The target was the hydrogenase maturation factor HypA from Sporomusaceae.

Target sequence: MHEMAIAQSILDIVLQTAADHGATRVNTIKLLIGEMTQIVPQSLEFGFTTLAAGTIAQHASLQIKIVPAQGKCNQCGYQFHIQCFMFSCPDCHSISIEILSGRELLVDALEVE

Starting minibinder sequence: NKKKKRKIYLAILILAAIKASQGASEEEKKEAIEELKEQKKYWRKKVKEEGAENVEEEERLYDKAMKRLLKKLEKQ

In silico complex, binder last:
């Protein structure tokens, strides 16, 4: 399961970071998840809860922020929301598109004790 | 004595951590390494905007975590 592998990686990051900081409990895990990843937050939360049982993160709240998919045309500078299967600038039809956001998949912050 | 509650600023890329633990092609490793370098710029900006009290200690711990991840990626 793709979300289960992601959940395991999140847990590993969280536990190692908490240990480095001398924390004894993780209360909040803040995640940035780009719209283009197509990750289902509920599936991720379920996987994380299962994996975190018995750890200092077992009661942590996952705070997931979905980051919109935004692109910028390198030819004309038009900025737009990237829709599924979009491969060109909607204004000038150039295929030279810079992805400004929407591919994020990171542990952004923790709140610990 | 109760532990002081605190916020830890990470900005750690989950996909890079997956690649470090499960293996990746040489191209995937290079991409992950470059993304991690850019992530420190984001991390610094966030720490300054949020007003972290001990930026030097936070950076030391962030760099430690990042070095650990880069080392795993490069060994594969």
């Amino acid at each position: 399961m793709h979300e289960m592998a992601i959940a395991q990686s999140i847990l590993d990051i969280v536990l190692q970071t908490a240990a480095d900081h001398g924390a004894t409990r993780v209360n909040t895990i803040k995640l940035l998840i780009g719209e283009m990843t197509q990750i289902v937050p509920q599936s991720l939360e379920f996987g994380f809860t299962t994996l975190a049982a018995g750890t200092i993160a077992q009661h942590a709240s996952l705070q997931i922020k979905i980051v919109p998919a935004q692109g910028k045309c390198n030819q004309c500078g038009y900025q737009f929301h990237i829709q599924c299967f979009m491969f060109s600038c909607p204004d000038c039809h150039s295929i030279s598109i810079e992805i400004l956001s929407g591919r994020e998949l990171l542990v952004d912050a923790l709140e610990v004790e | 004595n109760k532990k002081k509650k605190r916020k830890i600023y990470l900005a750690i890329l989950i996909l890079a951590a997956i690649k470090a633990s499960q293996g990746a092609s040489e191209e995937e490793k290079k991409e992950a390494i470059e993304e991690l370098k850019e992530q420190k710029k984001y991390w610094r900006k966030k720490v300054k905007e949020e007003g972290a009290e001990n930026v030097e200690e936070e950076e030391r711990l962030y760099d430690k975590a990042m070095k650990r991840l880069l080392k795993k990626l490069e060994k594969q």

All structures and binding effects described here were predicted by computation rather than measured.

The first mutant combined E31→Q, Y42→L, K64→I and R68→M, and was predicted to bind far more loosely than the starting design, which remained the template. In that design, Y42 of binder helix 2 hydrogen-bonded to target D108, while K64 and R68 of helix 3 formed salt bridges with target D20. E31 had no stable contact. The mutant could not be placed on the target with confidence, plausibly because three polar anchors had become hydrophobic at once.

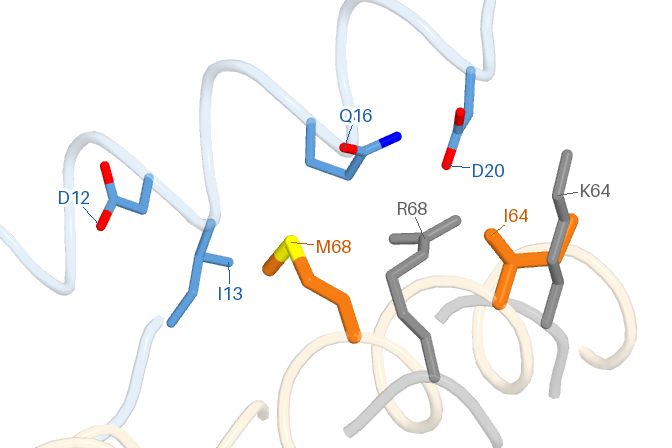
R68→M and K64→I near target D12, I13, Q16 and D20, with old side chains in gray, new ones in orange and target residues in blue. These views use one predicted model apiece and draw its polar contacts as dashes; the text counts only contacts that most of the models share.

Under L13→A, predicted binding was essentially unaffected, and the template was kept. Leucine and alanine at this binder loop position both only grazed target L105 and L106, suggesting that the larger side chain added little. Binder I14 gained contact with target I6.

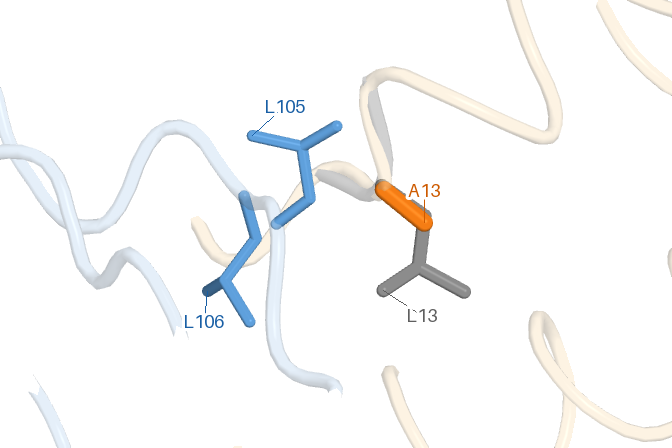
L13→A beside target L105 and L106.

Given L13→S, predicted binding rose, and this mutant became the template. The serine only brushed target I13, L105 and L106, but binder I14 and L15 gained packing on target I6 and M1, respectively. Since alanine had brought no benefit, the hydroxyl may have helped seat the start of binder helix 1, although no contact established this.

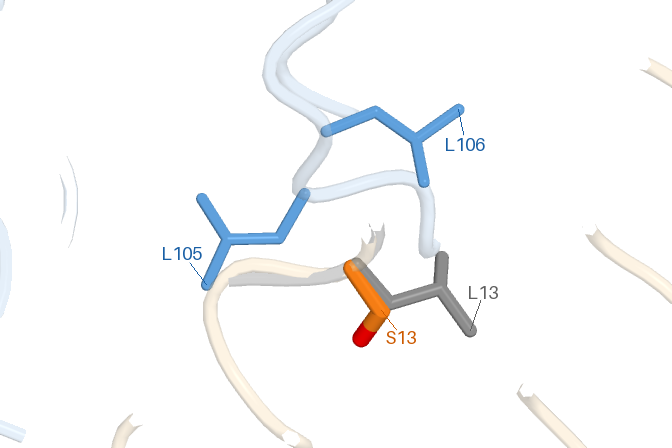
L13→S beside target L105 and L106.

The mutant carrying I14→L, I18→L and Y62→F was predicted to fall behind the template and was set aside. In binder helix 1, L14 retained most of the isoleucine's contacts but exchanged target I6 for S9. L18 reached only target A5, where I18 had covered M1, I6 and S9. Position 62, in helix 3, made no stable contact in either form. Isoleucine's branching may have fitted the target helix better, though no swap was isolated.

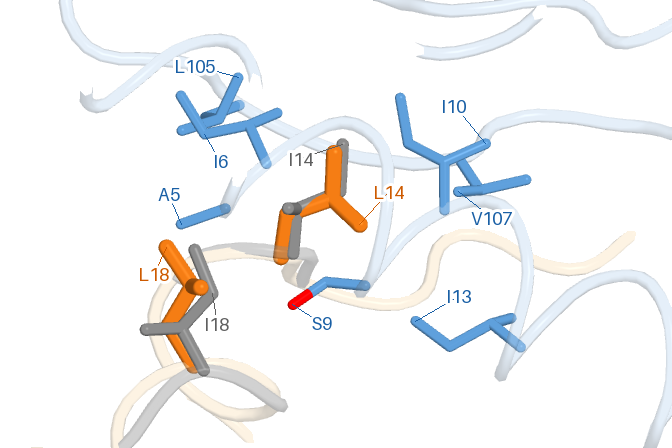
I14→L and I18→L among target A5, I6, S9, I10, I13, L105 and V107.

Under A11→N, L15→Q and K46→N, computed affinity went down, and the template stood. Binder loop residue 11 kept its backbone hydrogen bonds to target V107 and D108, and residue 15 of helix 1 shifted from target M1 to L105. In helix 2, neutral N46 could not reproduce the lysine's salt bridge to target D108, and binder Y42 also lost its hydrogen bond there. Weaker engagement of this aspartate was one possible cause.

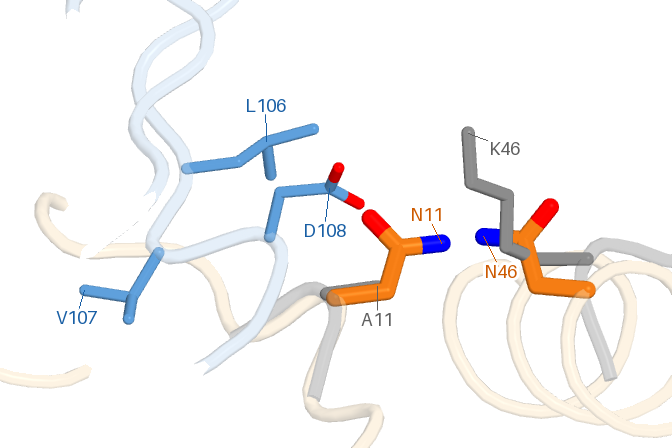
A11→N and K46→N near target L106, V107 and D108.

The predicted effect of I14→H on affinity was strongly detrimental, and the swap was discarded. Binder I14 had packed among target I6, I10, L105, L106 and V107, between a helix and a strand. Histidine kept the backbone bond to L105, touched I13 and hydrogen-bonded to the backbone of S9, but lost packing on I6, L105 and L106. A polar ring was probably ill suited to this aliphatic groove, even with an extra hydrogen bond.

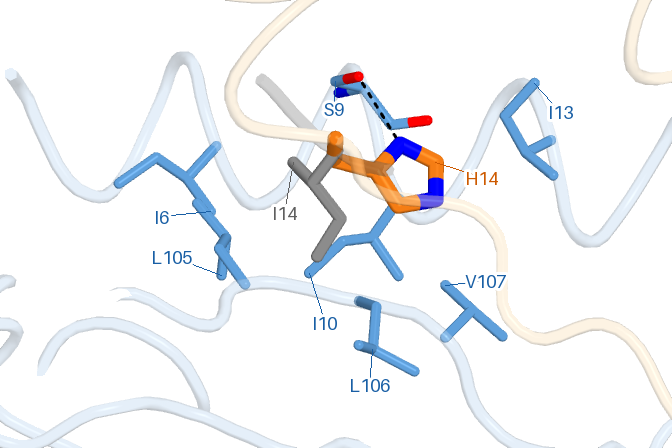
I14→H among target I6, S9, I10, I13, L105, L106 and V107.

The A17→Y mutant was predicted to bind about as tightly as the template and did not replace it. Alanine in binder helix 1 had touched only target I13, whereas tyrosine also packed on S9 and D12 and hydrogen-bonded to D12. These gains may have been offset elsewhere, as binder R6, L15 and L61 lost packing on target H21, M1 and D20, respectively.

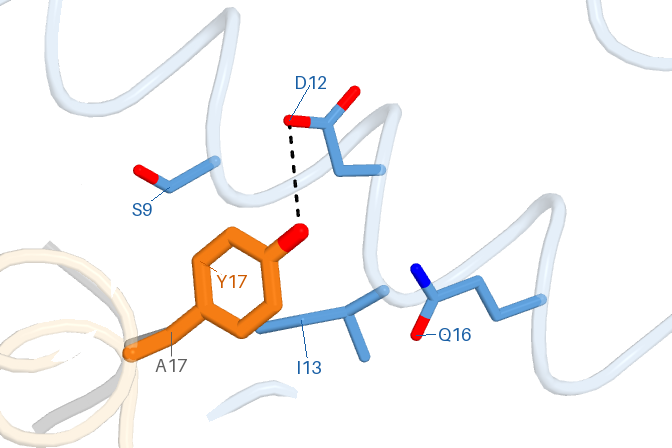
A17→Y near target S9, D12, I13 and Q16.

Under R6→K, Y9→P and A65→M, modelled binding was better, and all three swaps entered the template. In the binder strand, K6 kept its packing on target H21 and backbone bond to V112, but lacked the arginine's hydrogen bond to H21 and packing on V112. P9, like the tyrosine, scarcely met target D108. M65 reached from helix 3 to target I13 and Q16, where alanine had made no stable contact. Binder K7 also gained packing on target E111, and binder E58 a hydrogen bond to H21. The methionine's added coverage may have helped, but its share could not be separated.

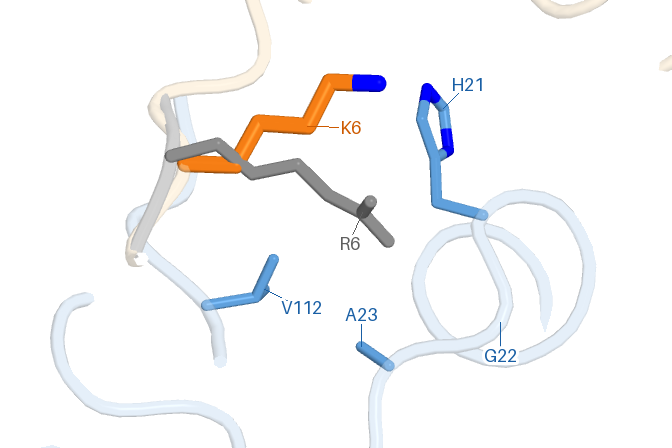
R6→K near target H21, G22, A23 and V112.

Given I8→F, I12→F and R68→F, predicted binding dropped sharply, leaving the template unchanged. F8, in the binder strand, kept target H21 and V112 but lost T17, while F12, in the loop, still packed on target I13. F68 gave up target Q16 and the D20 salt bridge, resting instead on D12. Binder K72 gained a salt bridge to D12, but binder K6, I18 and Y42 each lost packing. The missing arginine charge and the combined bulk of three rings were both plausible causes.

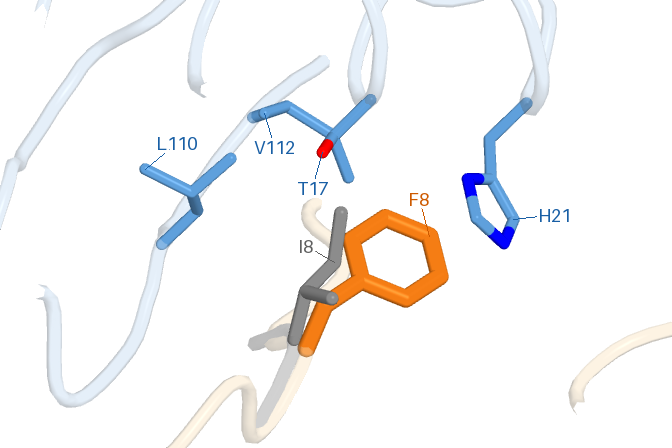
I8→F near target T17, H21, L110 and V112.

The combination of K6→I, I8→M and L10→G came out far behind the template in prediction and was dropped. Along the binder strand, I6 packed on target V112 instead of H21, and M8 kept the isoleucine's contacts while adding target L110. In the following loop, G10 retained the backbone bond to target D108 but lost all the leucine's packing on T17, V107 and L110. The vacated space and glycine's flexibility offered the likeliest explanation.

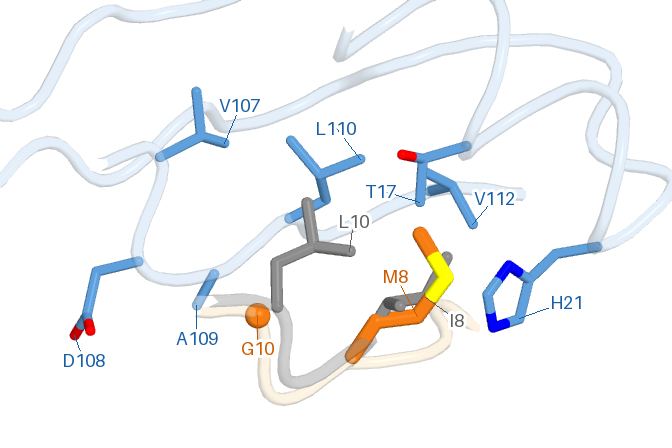
I8→M and L10→G near target T17, H21, V107, D108, A109, L110 and V112.

Under L10→G, S13→N, I18→F and R68→Q, predicted affinity went down steeply, and none was retained. Glycine again removed the leucine's hydrophobic packing, and neutral Q68 lost the salt bridge to target D20. N13 gained packing on target L106, while F18 kept target I6 and traded S9 for M1 and A5. Binder A11 also lost its backbone bond to target D108. The result was consistent with a need for binder L10 and R68, without isolating either.

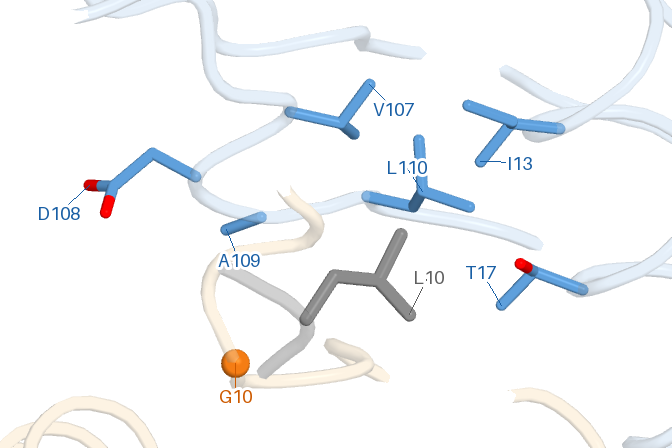
L10→G near target I13, T17, V107, D108, A109 and L110.

The computed effect of K6→Y, S13→V and E58→R was strongly detrimental, so the template was kept. Binder Y6 hydrogen-bonded to the backbone of target H21 and packed on V112, but no longer packed on H21. V13 only skimmed target L105 and L106. In helix 3, R58 lost the glutamate's hydrogen bond to H21 and found no other partner. Changes around this histidine and removal of the serine could both have contributed, but the contacts did not clearly account for so large a loss.

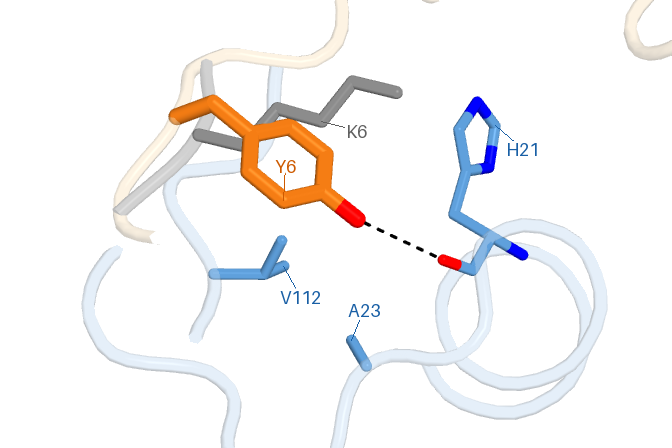
K6→Y near target H21, A23 and V112.

With Q22→E, the binder was predicted to be about as tight as the template, which stayed in place. Both residues, in binder helix 1, only brushed target A5, so the new charge presumably had little to act on. Binder L15 lost its packing on target L105 at no apparent cost.

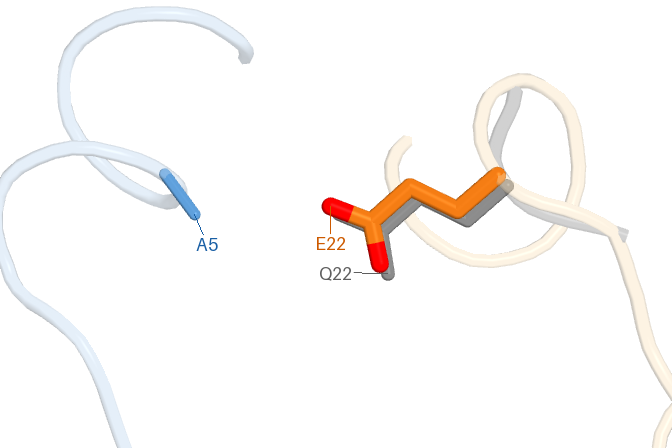
Q22→E beside target A5.

Under K3→S, K7→H and R68→N, predicted binding was worse, and the mutant was set aside. S3, in the binder's N-terminal loop, gained a hydrogen bond to target E113. However, H7 in the strand made only glancing contacts where lysine had packed on target E111, and the short, neutral N68 lost both target Q16 and D20. Every mutant lacking R68 had thus fared worse in prediction, although always with other swaps present.

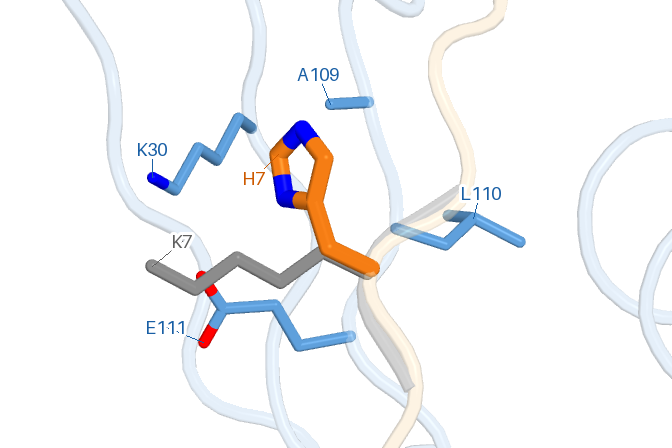
K7→H near target K30, A109, L110 and E111.

Given I14→Y, modelled binding dropped markedly, and isoleucine was retained. Tyrosine preserved all the isoleucine's contacts and added target I13, although binder A17 lost its own contact with that residue. The contacts alone did not explain the loss. Taken with the histidine result, it suggested that the groove preferred a compact aliphatic side chain to a rigid ring bearing a polar group.

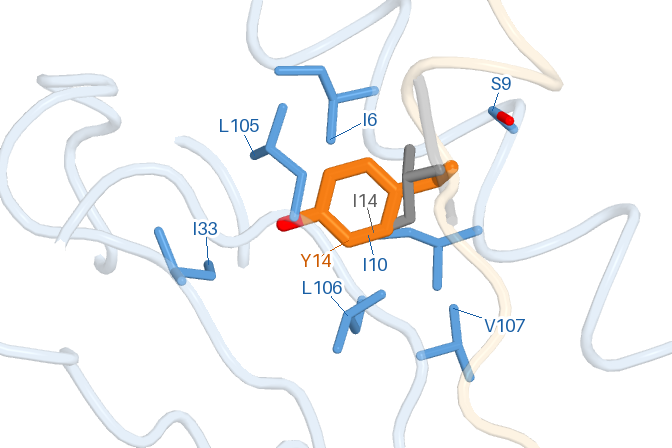
I14→Y among target I6, S9, I10, I33, L105, L106 and V107.

Tested alone, I8→L was predicted to fall behind the template and was not adopted. Leucine in the binder strand kept target H21 and V112 but exchanged T17 for L110, and binder K6 lost its packing on H21. Hydrophobicity alone therefore seemed insufficient, and reaching T17 on the target helix may have mattered.

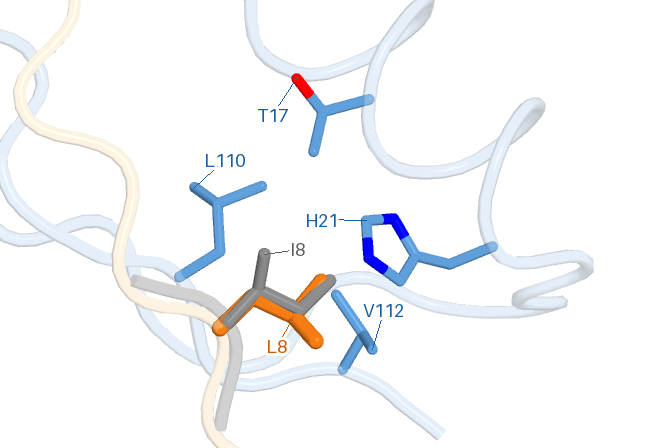
I8→L near target T17, H21, L110 and V112.

Under K7→F, predicted affinity held roughly steady, and the template was unchanged. The ring packed on target K30 and A109 instead of E111, which binder K5 now contacted. This strand position apparently tolerated either a charged chain or an aromatic ring.

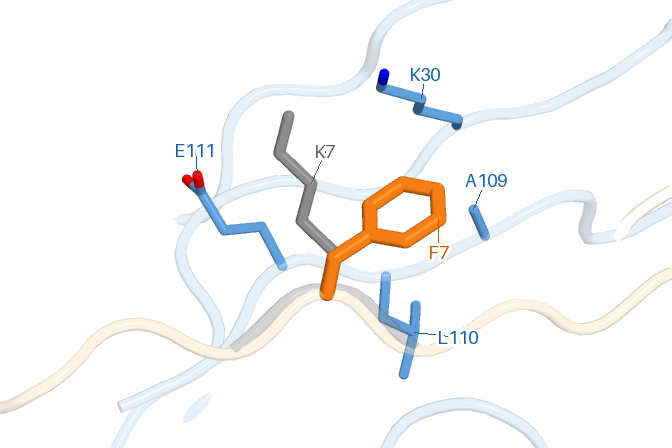
K7→F near target K30, A109, L110 and E111.

The predicted effect of I8→F, A11→P, L15→F and L70→I was beneficial, and this mutant became the template. Binder F8 now packed on target T17, H21, L110 and V112 together. Its earlier appearance in a weaker mutant may therefore have reflected the accompanying swaps. P11 lost the alanine's backbone bonds to target V107 and D108, though it may have stiffened the loop. F15 only grazed target L105, and position 70 in helix 3 remained without stable contact. Binder K46 lost its salt bridge to D108, and binder L10 its packing on V107. Fuller packing at position 8 was a plausible but unproven source of the gain.

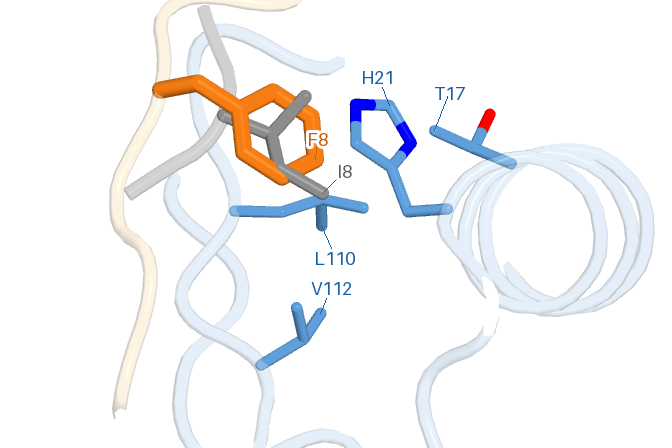
I8→F near target T17, H21, L110 and V112.

This mutant was the best design overall, with a confidently modelled interface and far better predicted binding than the start. It carried R6→K, I8→F, Y9→P, A11→P, L13→S, L15→F, A65→M and L70→I.

Final sequence: NKKKKKKFPLPISIFAAIKASQGASEEEKKEAIEELKEQKKYWRKKVKEEGAENVEEEERLYDKMMKRLIKKLEKQ

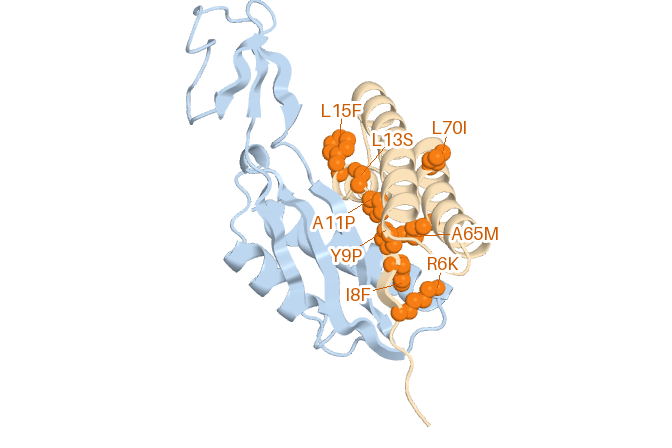
The final complex, with the target in pale blue, the binder in pale orange and side chains differing from the start as orange spheres.

Overall, the predictions favored a binder whose backbone paired with the target strand from L105 to V112, through binder residues 6, 8, 10, 12 and 14, while hydrophobic side chains filled the groove beside it. They favored isoleucine at binder position 14 against target I6, I10 and V107, leucine at 10 against T17 and L110, and a side chain at 8 that spanned T17, H21 and V112, as isoleucine and phenylalanine could. Serine was preferred to leucine or alanine at 13.

Around this core, the favored designs placed binder I18 on target I6, M65 on Q16, K64 and R68 opposite D20, and Y42 at D108, although these assignments rested on combined swaps. Positions 7, 17 and 22 tolerated the single swaps tried. The predictions argued against histidine or tyrosine at 14 and leucine at 8 and, less directly, against glycine at 10 or removing the positive charge facing target D20.